Designing an antibody against an archaeal exosome protein

The target is an exosome protein from a Hadesarchaea archaeon, possibly a single domain of it. The site is largely helical, with neighbouring loops, and mixes charged and nonpolar residues. Every structure and outcome here is computed, and none comes from a binding experiment.

Target sequence: MRPPLREVTVRVLVHATEDENKIMGALKNFLPSKIRVERVELEGHYGNPLVLLKARVRGKEVEEVLSFLLDRIENLASLFPKFERHLDKEGNLYLRLDKQEACGGRWVLKEGDEVIHLTLKGGGLKKRELLEFLRTKGGKWKGSGEDT

Starting antibody Fv: VH: DVQLQESGPSLVKPSQTLSLTCSVTGDSVSYYNWSWIRKFPGNRLEYMGYVALNDKTYYNPSLKSRISITRDTSKNQYYLDLNSVTTEDTATYYCANYNLSYWGQGTLVTVSA VL: DIVLTQSPATLSVTPGNSVSLSCRASQSVRSSLHWYQQKSHESPRLLIKYGDLRASGIPSRFRGRGRGTRFRLSINSVETEDFGMYFCQQGRSFPYTFGGGTKLEIK

Numbering runs sequentially along each chain. Antibody residues are marked heavy-chain or light-chain, and unmarked residues are the target's. Each variant is built on, and compared with, the best design so far, called the baseline.

1. Problem: What do heavy-chain S30A/L53R and light-chain S28N/S31G do? Solution: The variant ranks far worse, with no reliable pose. In the baseline, heavy-chain L53 in CDR-H2 rests against G25, A26 and C103, a nonpolar patch that may not suit arginine. The three serines make little contact, but no replacement is isolated.

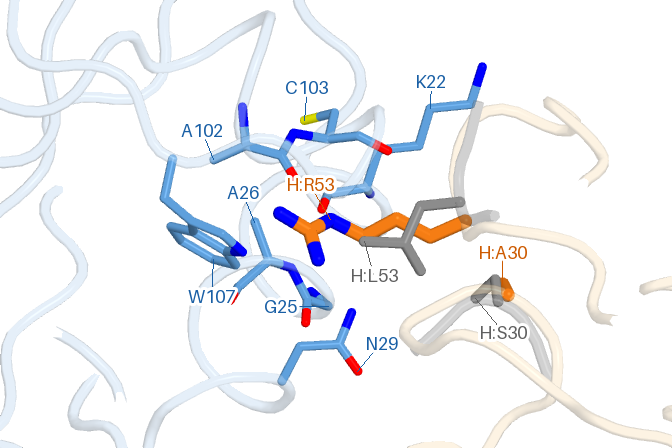
Heavy-chain S30A/L53R overlaid on the baseline pose near G25, A26 and C103, with old side chains gray, new ones orange and target residues blue. Only one of the repeated predictions is pictured each time, with dashes for its possible hydrogen bonds; the text follows the consensus of the predictions, so the two can differ.

2. Problem: How do heavy-chain N33I/N54D and light-chain R30N fare? Solution: The predicted effect is positive, and this becomes the baseline. Heavy-chain I33 in CDR-H1 packs against N29, which asparagine only grazed, while heavy-chain D54 keeps a backbone hydrogen bond to C103. In CDR-L1, losing arginine removes a positive charge beside K137, plausibly easing repulsion. The credit cannot be divided.

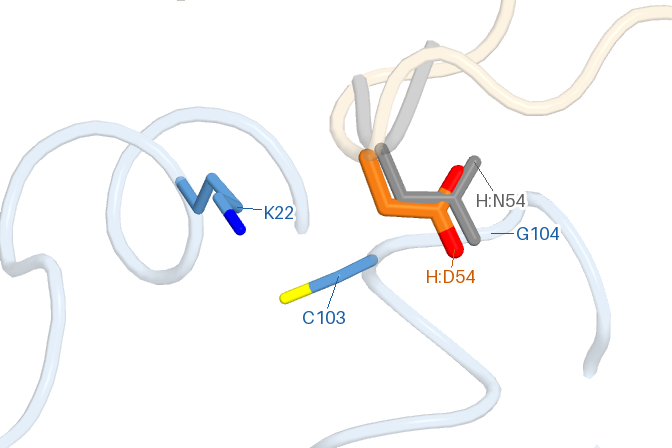
Heavy-chain N54D with K22, C103 and G104.

3. Problem: What follows from heavy-chain D54N/N99E and light-chain L53D? Solution: A much weaker binder is expected, and its placement is uncertain. Light-chain L53 in CDR-L2 lies against E63 and E64 in the baseline, so aspartate there may be repelled, though the other replacements could contribute.

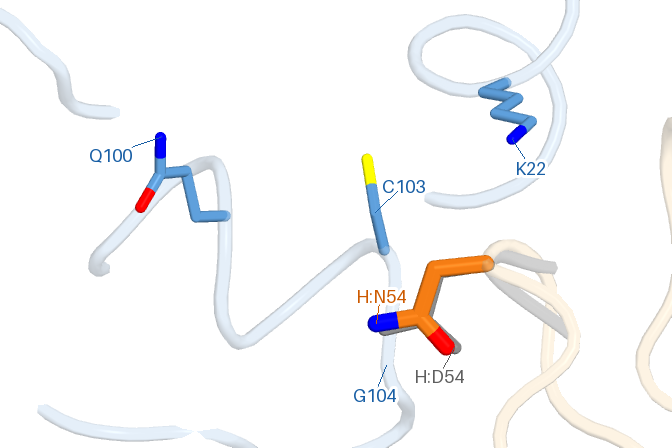
Heavy-chain D54N with K22, Q100, C103 and G104.

4. Problem: What about heavy-chain D54Q/Y58N/N99Q and light-chain N30R? Solution: This variant is far inferior by the score and has no dependable pose. It removes heavy-chain Y58, which hydrogen-bonds to the G104 backbone, and restores arginine near K137. The cause remains unresolved.

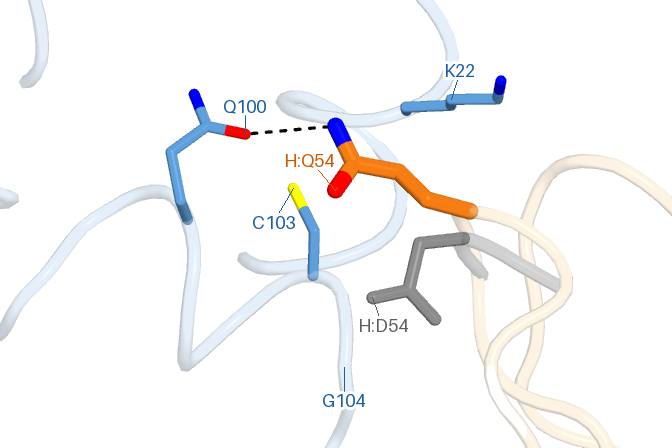
Heavy-chain D54Q with K22, Q100, C103 and G104.

5. Problem: What does light-chain S32D do alone? Solution: It is expected to be a much stronger binder and becomes the baseline. Serine at this CDR-L1 position hydrogen-bonds to D71. Aspartate packs against D71 and R72, makes a backbone hydrogen bond with D71 and forms a salt bridge with R72. Neighbouring light-chain S31 also gains bonds to D71. This network apparently outweighs having two acids close together.

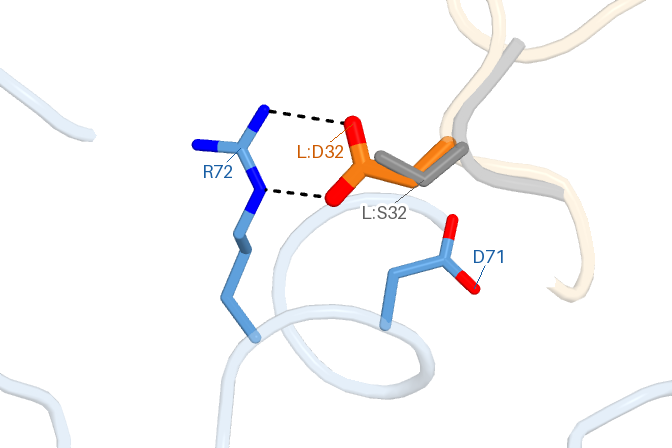
Light-chain S32D with D71 and R72.

6. Problem: How does light-chain Y50F compare? Solution: The predicted effect is neutral, so the baseline stays. Both rings at this CDR-L2 position pack against S67, F68 and D71, and phenylalanine adds R72. Both keep a backbone hydrogen bond with K142, and the hydroxyl seems dispensable.

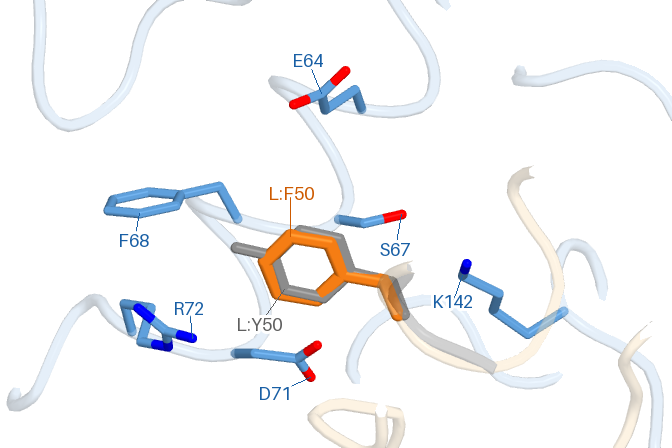
Light-chain Y50F with S67, F68, D71, R72 and K142.

7. Problem: What happens with light-chain D32E? Solution: It ranks far worse. Glutamate keeps the charge but holds no stable target contact. The pose shifts, and light-chain S31 loses its backbone bond with D71. One extra methylene probably spoils the fit.

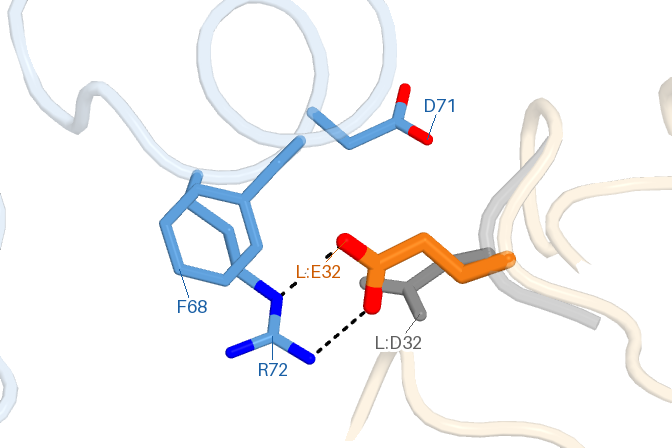
Light-chain D32E with F68, D71 and R72.

8. Problem: How do heavy-chain Y31F/D54N and light-chain N30R/D32S perform? Solution: The predicted effect is strongly negative. Heavy-chain F31 in CDR-H1 keeps tyrosine's packing but loses its hydrogen bond to N21. The light-chain reversions put a positive charge back beside K137 and remove the R72 salt bridge. Given variant 5, losing light-chain D32 probably matters.

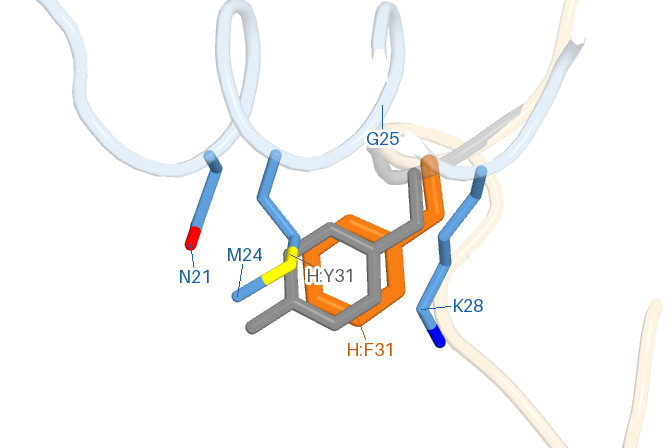
Heavy-chain Y31F with N21, M24, G25 and K28.

9. Problem: What is the effect of heavy-chain I33V? Solution: The variant is far inferior by the score. Valine, one carbon smaller, hardly reaches N29, and light-chain D32 loses its backbone bond with D71. The antibody may sit differently, but these contacts only partly explain so large a drop.

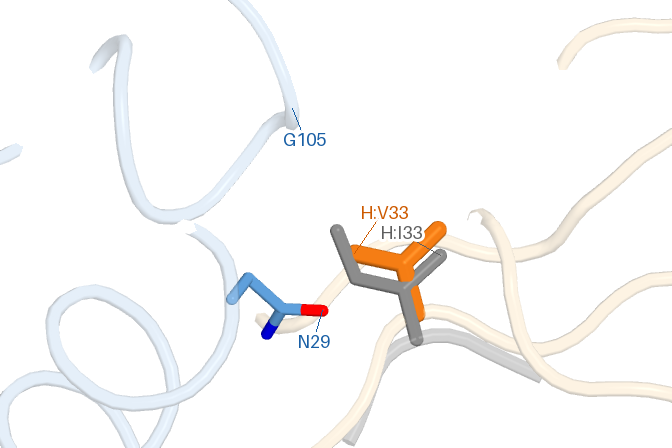
Heavy-chain I33V with N29 and G105.

10. Problem: What do heavy-chain Y31L/Y98V and light-chain Y50F/Y96F do? Solution: The variant ranks better and becomes the baseline. Heavy-chain L31 keeps the packing on N21, M24 and K28, while heavy-chain S30 takes over hydrogen bonding to N21. In CDR-H3, the smaller heavy-chain V98 may make room for heavy-chain N99, which gains bonds to N29 and R72. The salt bridge from heavy-chain D27 to K28 goes, as does heavy-chain I33's packing on N29. Light-chain Y50F was neutral alone, and light-chain position 96 makes no lasting contact, so no single cause is established.

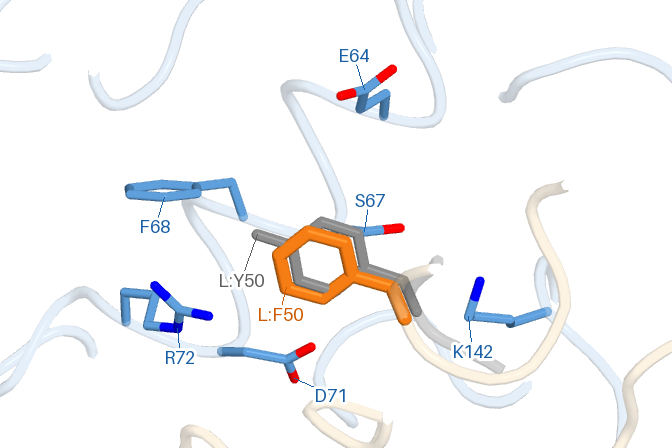
Light-chain Y50F with S67, F68, D71, R72 and K142.

11. Problem: How do heavy-chain L31S/I33F/L100F and light-chain F50Y fare? Solution: A weaker binder is expected. Heavy-chain F33 adds packing on N29 and C103 to G105, but heavy-chain S31 gives up leucine's packing. Light-chain Y50 contacts less of the target, and heavy-chain N99 loses its hydrogen bonds. These losses seem to outweigh the gains.

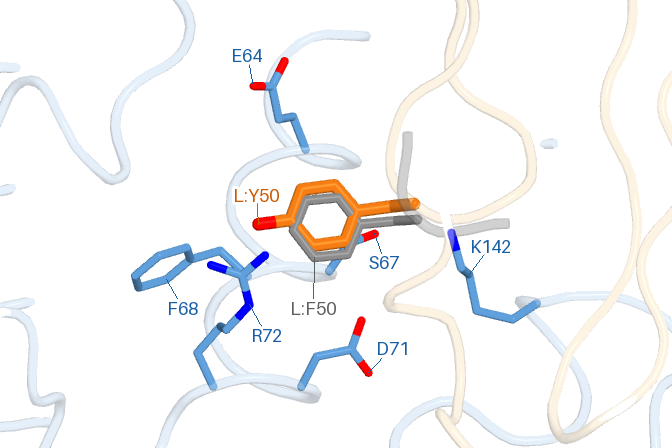
Light-chain F50Y with S67, F68, D71, R72 and K142.

12. Problem: What comes of heavy-chain S30V/L31H and light-chain F50Y/G91A? Solution: The predicted effect is negative. Heavy-chain V30 trades its hydrogen bond to N21 for packing, and light-chain N30 stops packing on D71. Yet heavy-chain H31 gains bonds to N21 and K28, and light-chain Y50 to R72, so the contacts leave the decline unexplained.

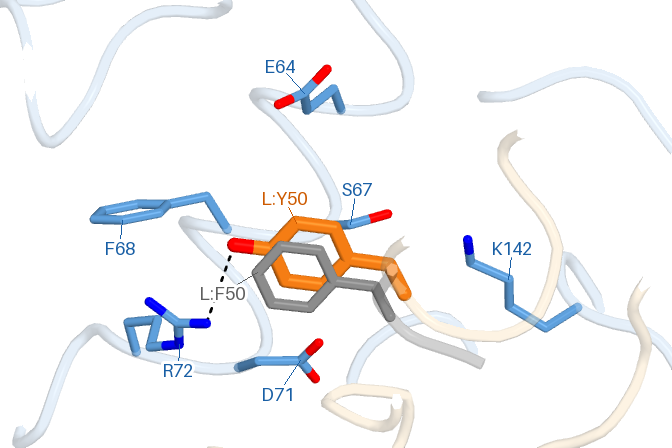
Light-chain F50Y with E64, S67, F68, R72 and K142.

13. Problem: How does light-chain D32L compare? Solution: It ranks far worse. Leucine still packs against D71 and R72, but the salt bridge and backbone bond disappear, and heavy-chain N99 and light-chain F50 lose contact with R72. Aspartate may hold that arginine in place for its neighbours.

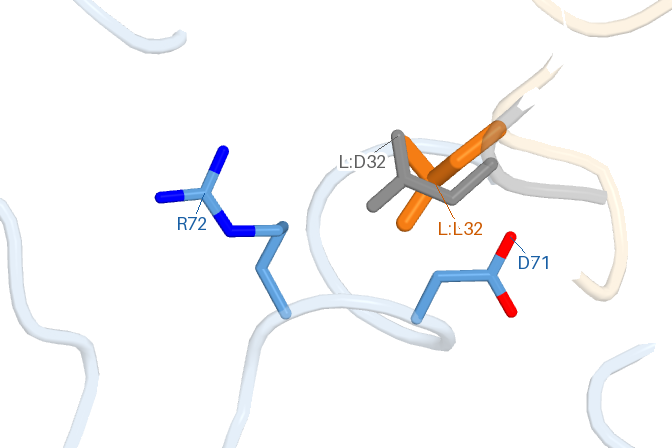
Light-chain D32L with D71 and R72.

14. Problem: What do heavy-chain L53F/D54E and light-chain D52T do? Solution: The result is far inferior by the score. Heavy-chain E54 gains a salt bridge with K22, and heavy-chain F53 trades A26 for K22. In CDR-L2, light-chain T52 loses aspartate's salt bridge with K142, and backbone bonds with D71 and K142 go too. The K22 contacts apparently cannot compensate.

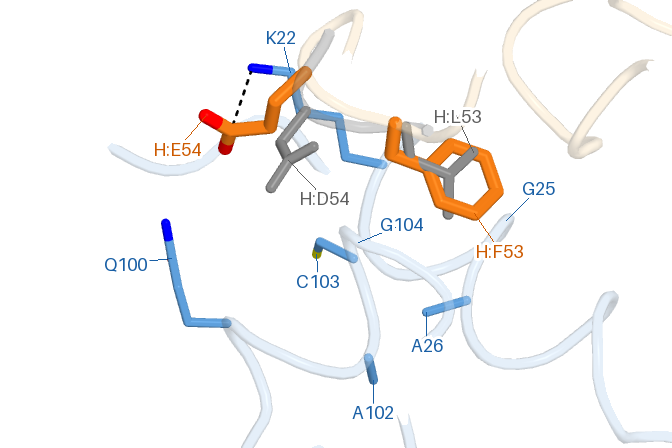
Heavy-chain L53F/D54E with K22, G25, A26 and C103.

15. Problem: What about heavy-chain L31V/I33L and light-chain L53D? Solution: The predicted effect is strongly negative, and no trustworthy pose emerges. As in variant 3, aspartate replaces the leucine beside E63 and E64. Repulsion is plausible, but the reshaped CDR-H1 side chains may also matter.

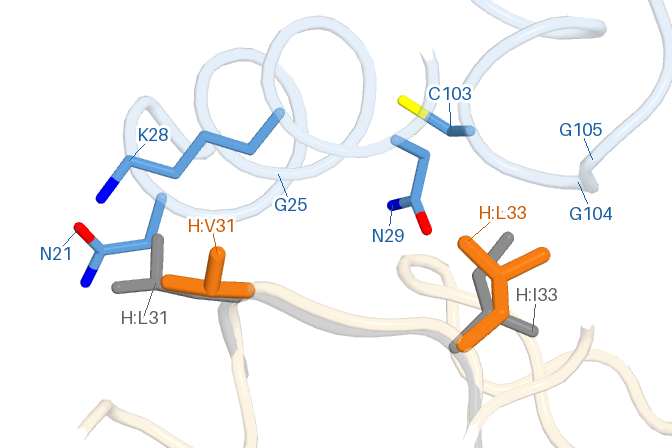
Heavy-chain L31V/I33L with N21, K28, N29 and C103.

16. Problem: How do heavy-chain I33T/V98Q and light-chain D32W/D52Q perform? Solution: The variant ranks far worse and cannot be placed reliably. It removes the acids that pair with R72 and K142, and tryptophan may crowd the space by D71. The individual effects are unknown.

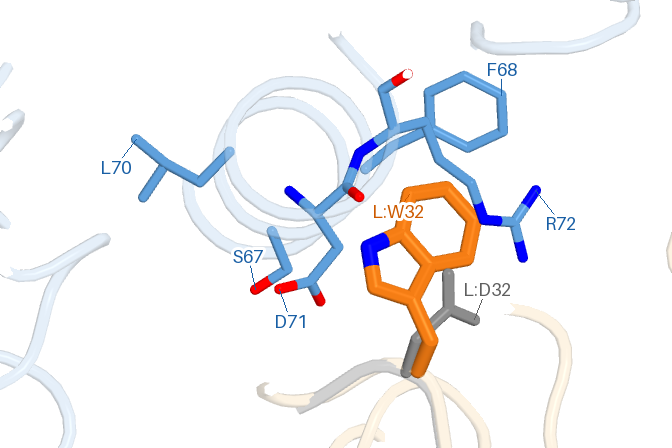
Light-chain D32W overlaid on the baseline pose near F68, D71 and R72.

17. Problem: What does light-chain D52H do alone? Solution: It ranks about level, so the baseline stays. Aspartate pairs with K142 but sits near the like-charged E63. Histidine packs against both and hydrogen-bonds to E63, while light-chain F50 loses its backbone bond with K142. Gains and losses seem to cancel.

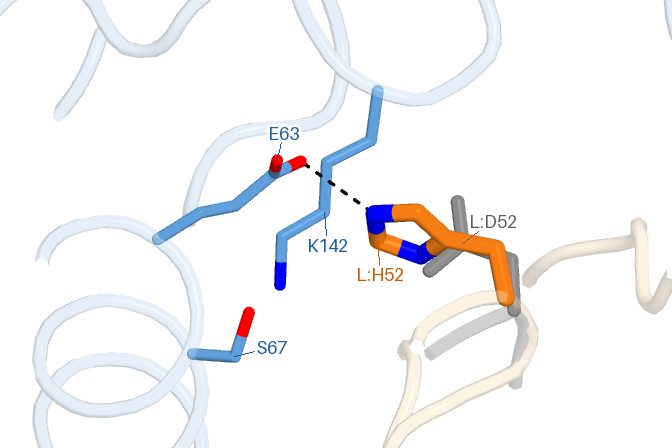
Light-chain D52H with E63, S67 and K142.

The best design is variant 10, which is predicted to be a much stronger binder than the start and has a confidently modelled interface. It carries heavy-chain Y31L/N33I/N54D/Y98V and light-chain R30N/S32D/Y50F/Y96F.

Final antibody Fv: VH: DVQLQESGPSLVKPSQTLSLTCSVTGDSVSLYIWSWIRKFPGNRLEYMGYVALDDKTYYNPSLKSRISITRDTSKNQYYLDLNSVTTEDTATYYCANVNLSYWGQGTLVTVSA VL: DIVLTQSPATLSVTPGNSVSLSCRASQSVNSDLHWYQQKSHESPRLLIKFGDLRASGIPSRFRGRGRGTRFRLSINSVETEDFGMYFCQQGRSFPFTFGGGTKLEIK

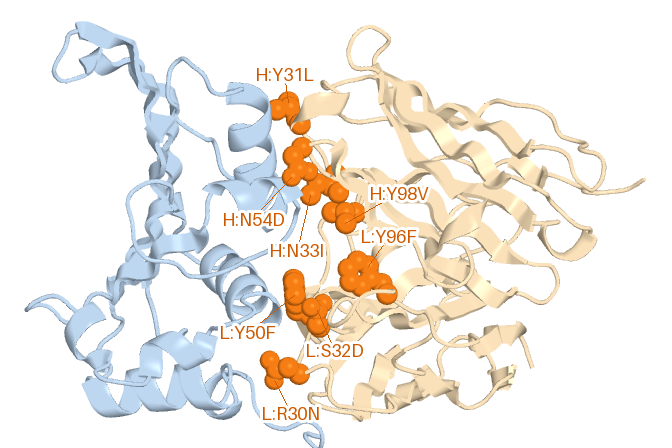
The final complex, with the target pale blue, the antibody pale orange and the side chains changed from the start as orange spheres.

The predictions favor an interface centred on D71 and R72. Light-chain position 32 wants the short acid aspartate, rather than serine, glutamate or leucine, with small polar neighbours bonding to D71. Light-chain position 50 accepts either phenylalanine or tyrosine against S67 and F68, and light-chain position 52 takes aspartate or histidine between E63 and K142. Isoleucine is favored over valine at heavy-chain position 33.

Less certainly, since the evidence comes from combined replacements, the predictions favor leucine at heavy-chain 31 against N21, M24 and K28, leucine at heavy-chain 53 against G25, A26 and C103, and asparagine at heavy-chain 99 bridging N29 and R72. On the same evidence, they suggest avoiding arginine at light-chain 30, beside K137, and an acid at light-chain 53, beside E63 and E64.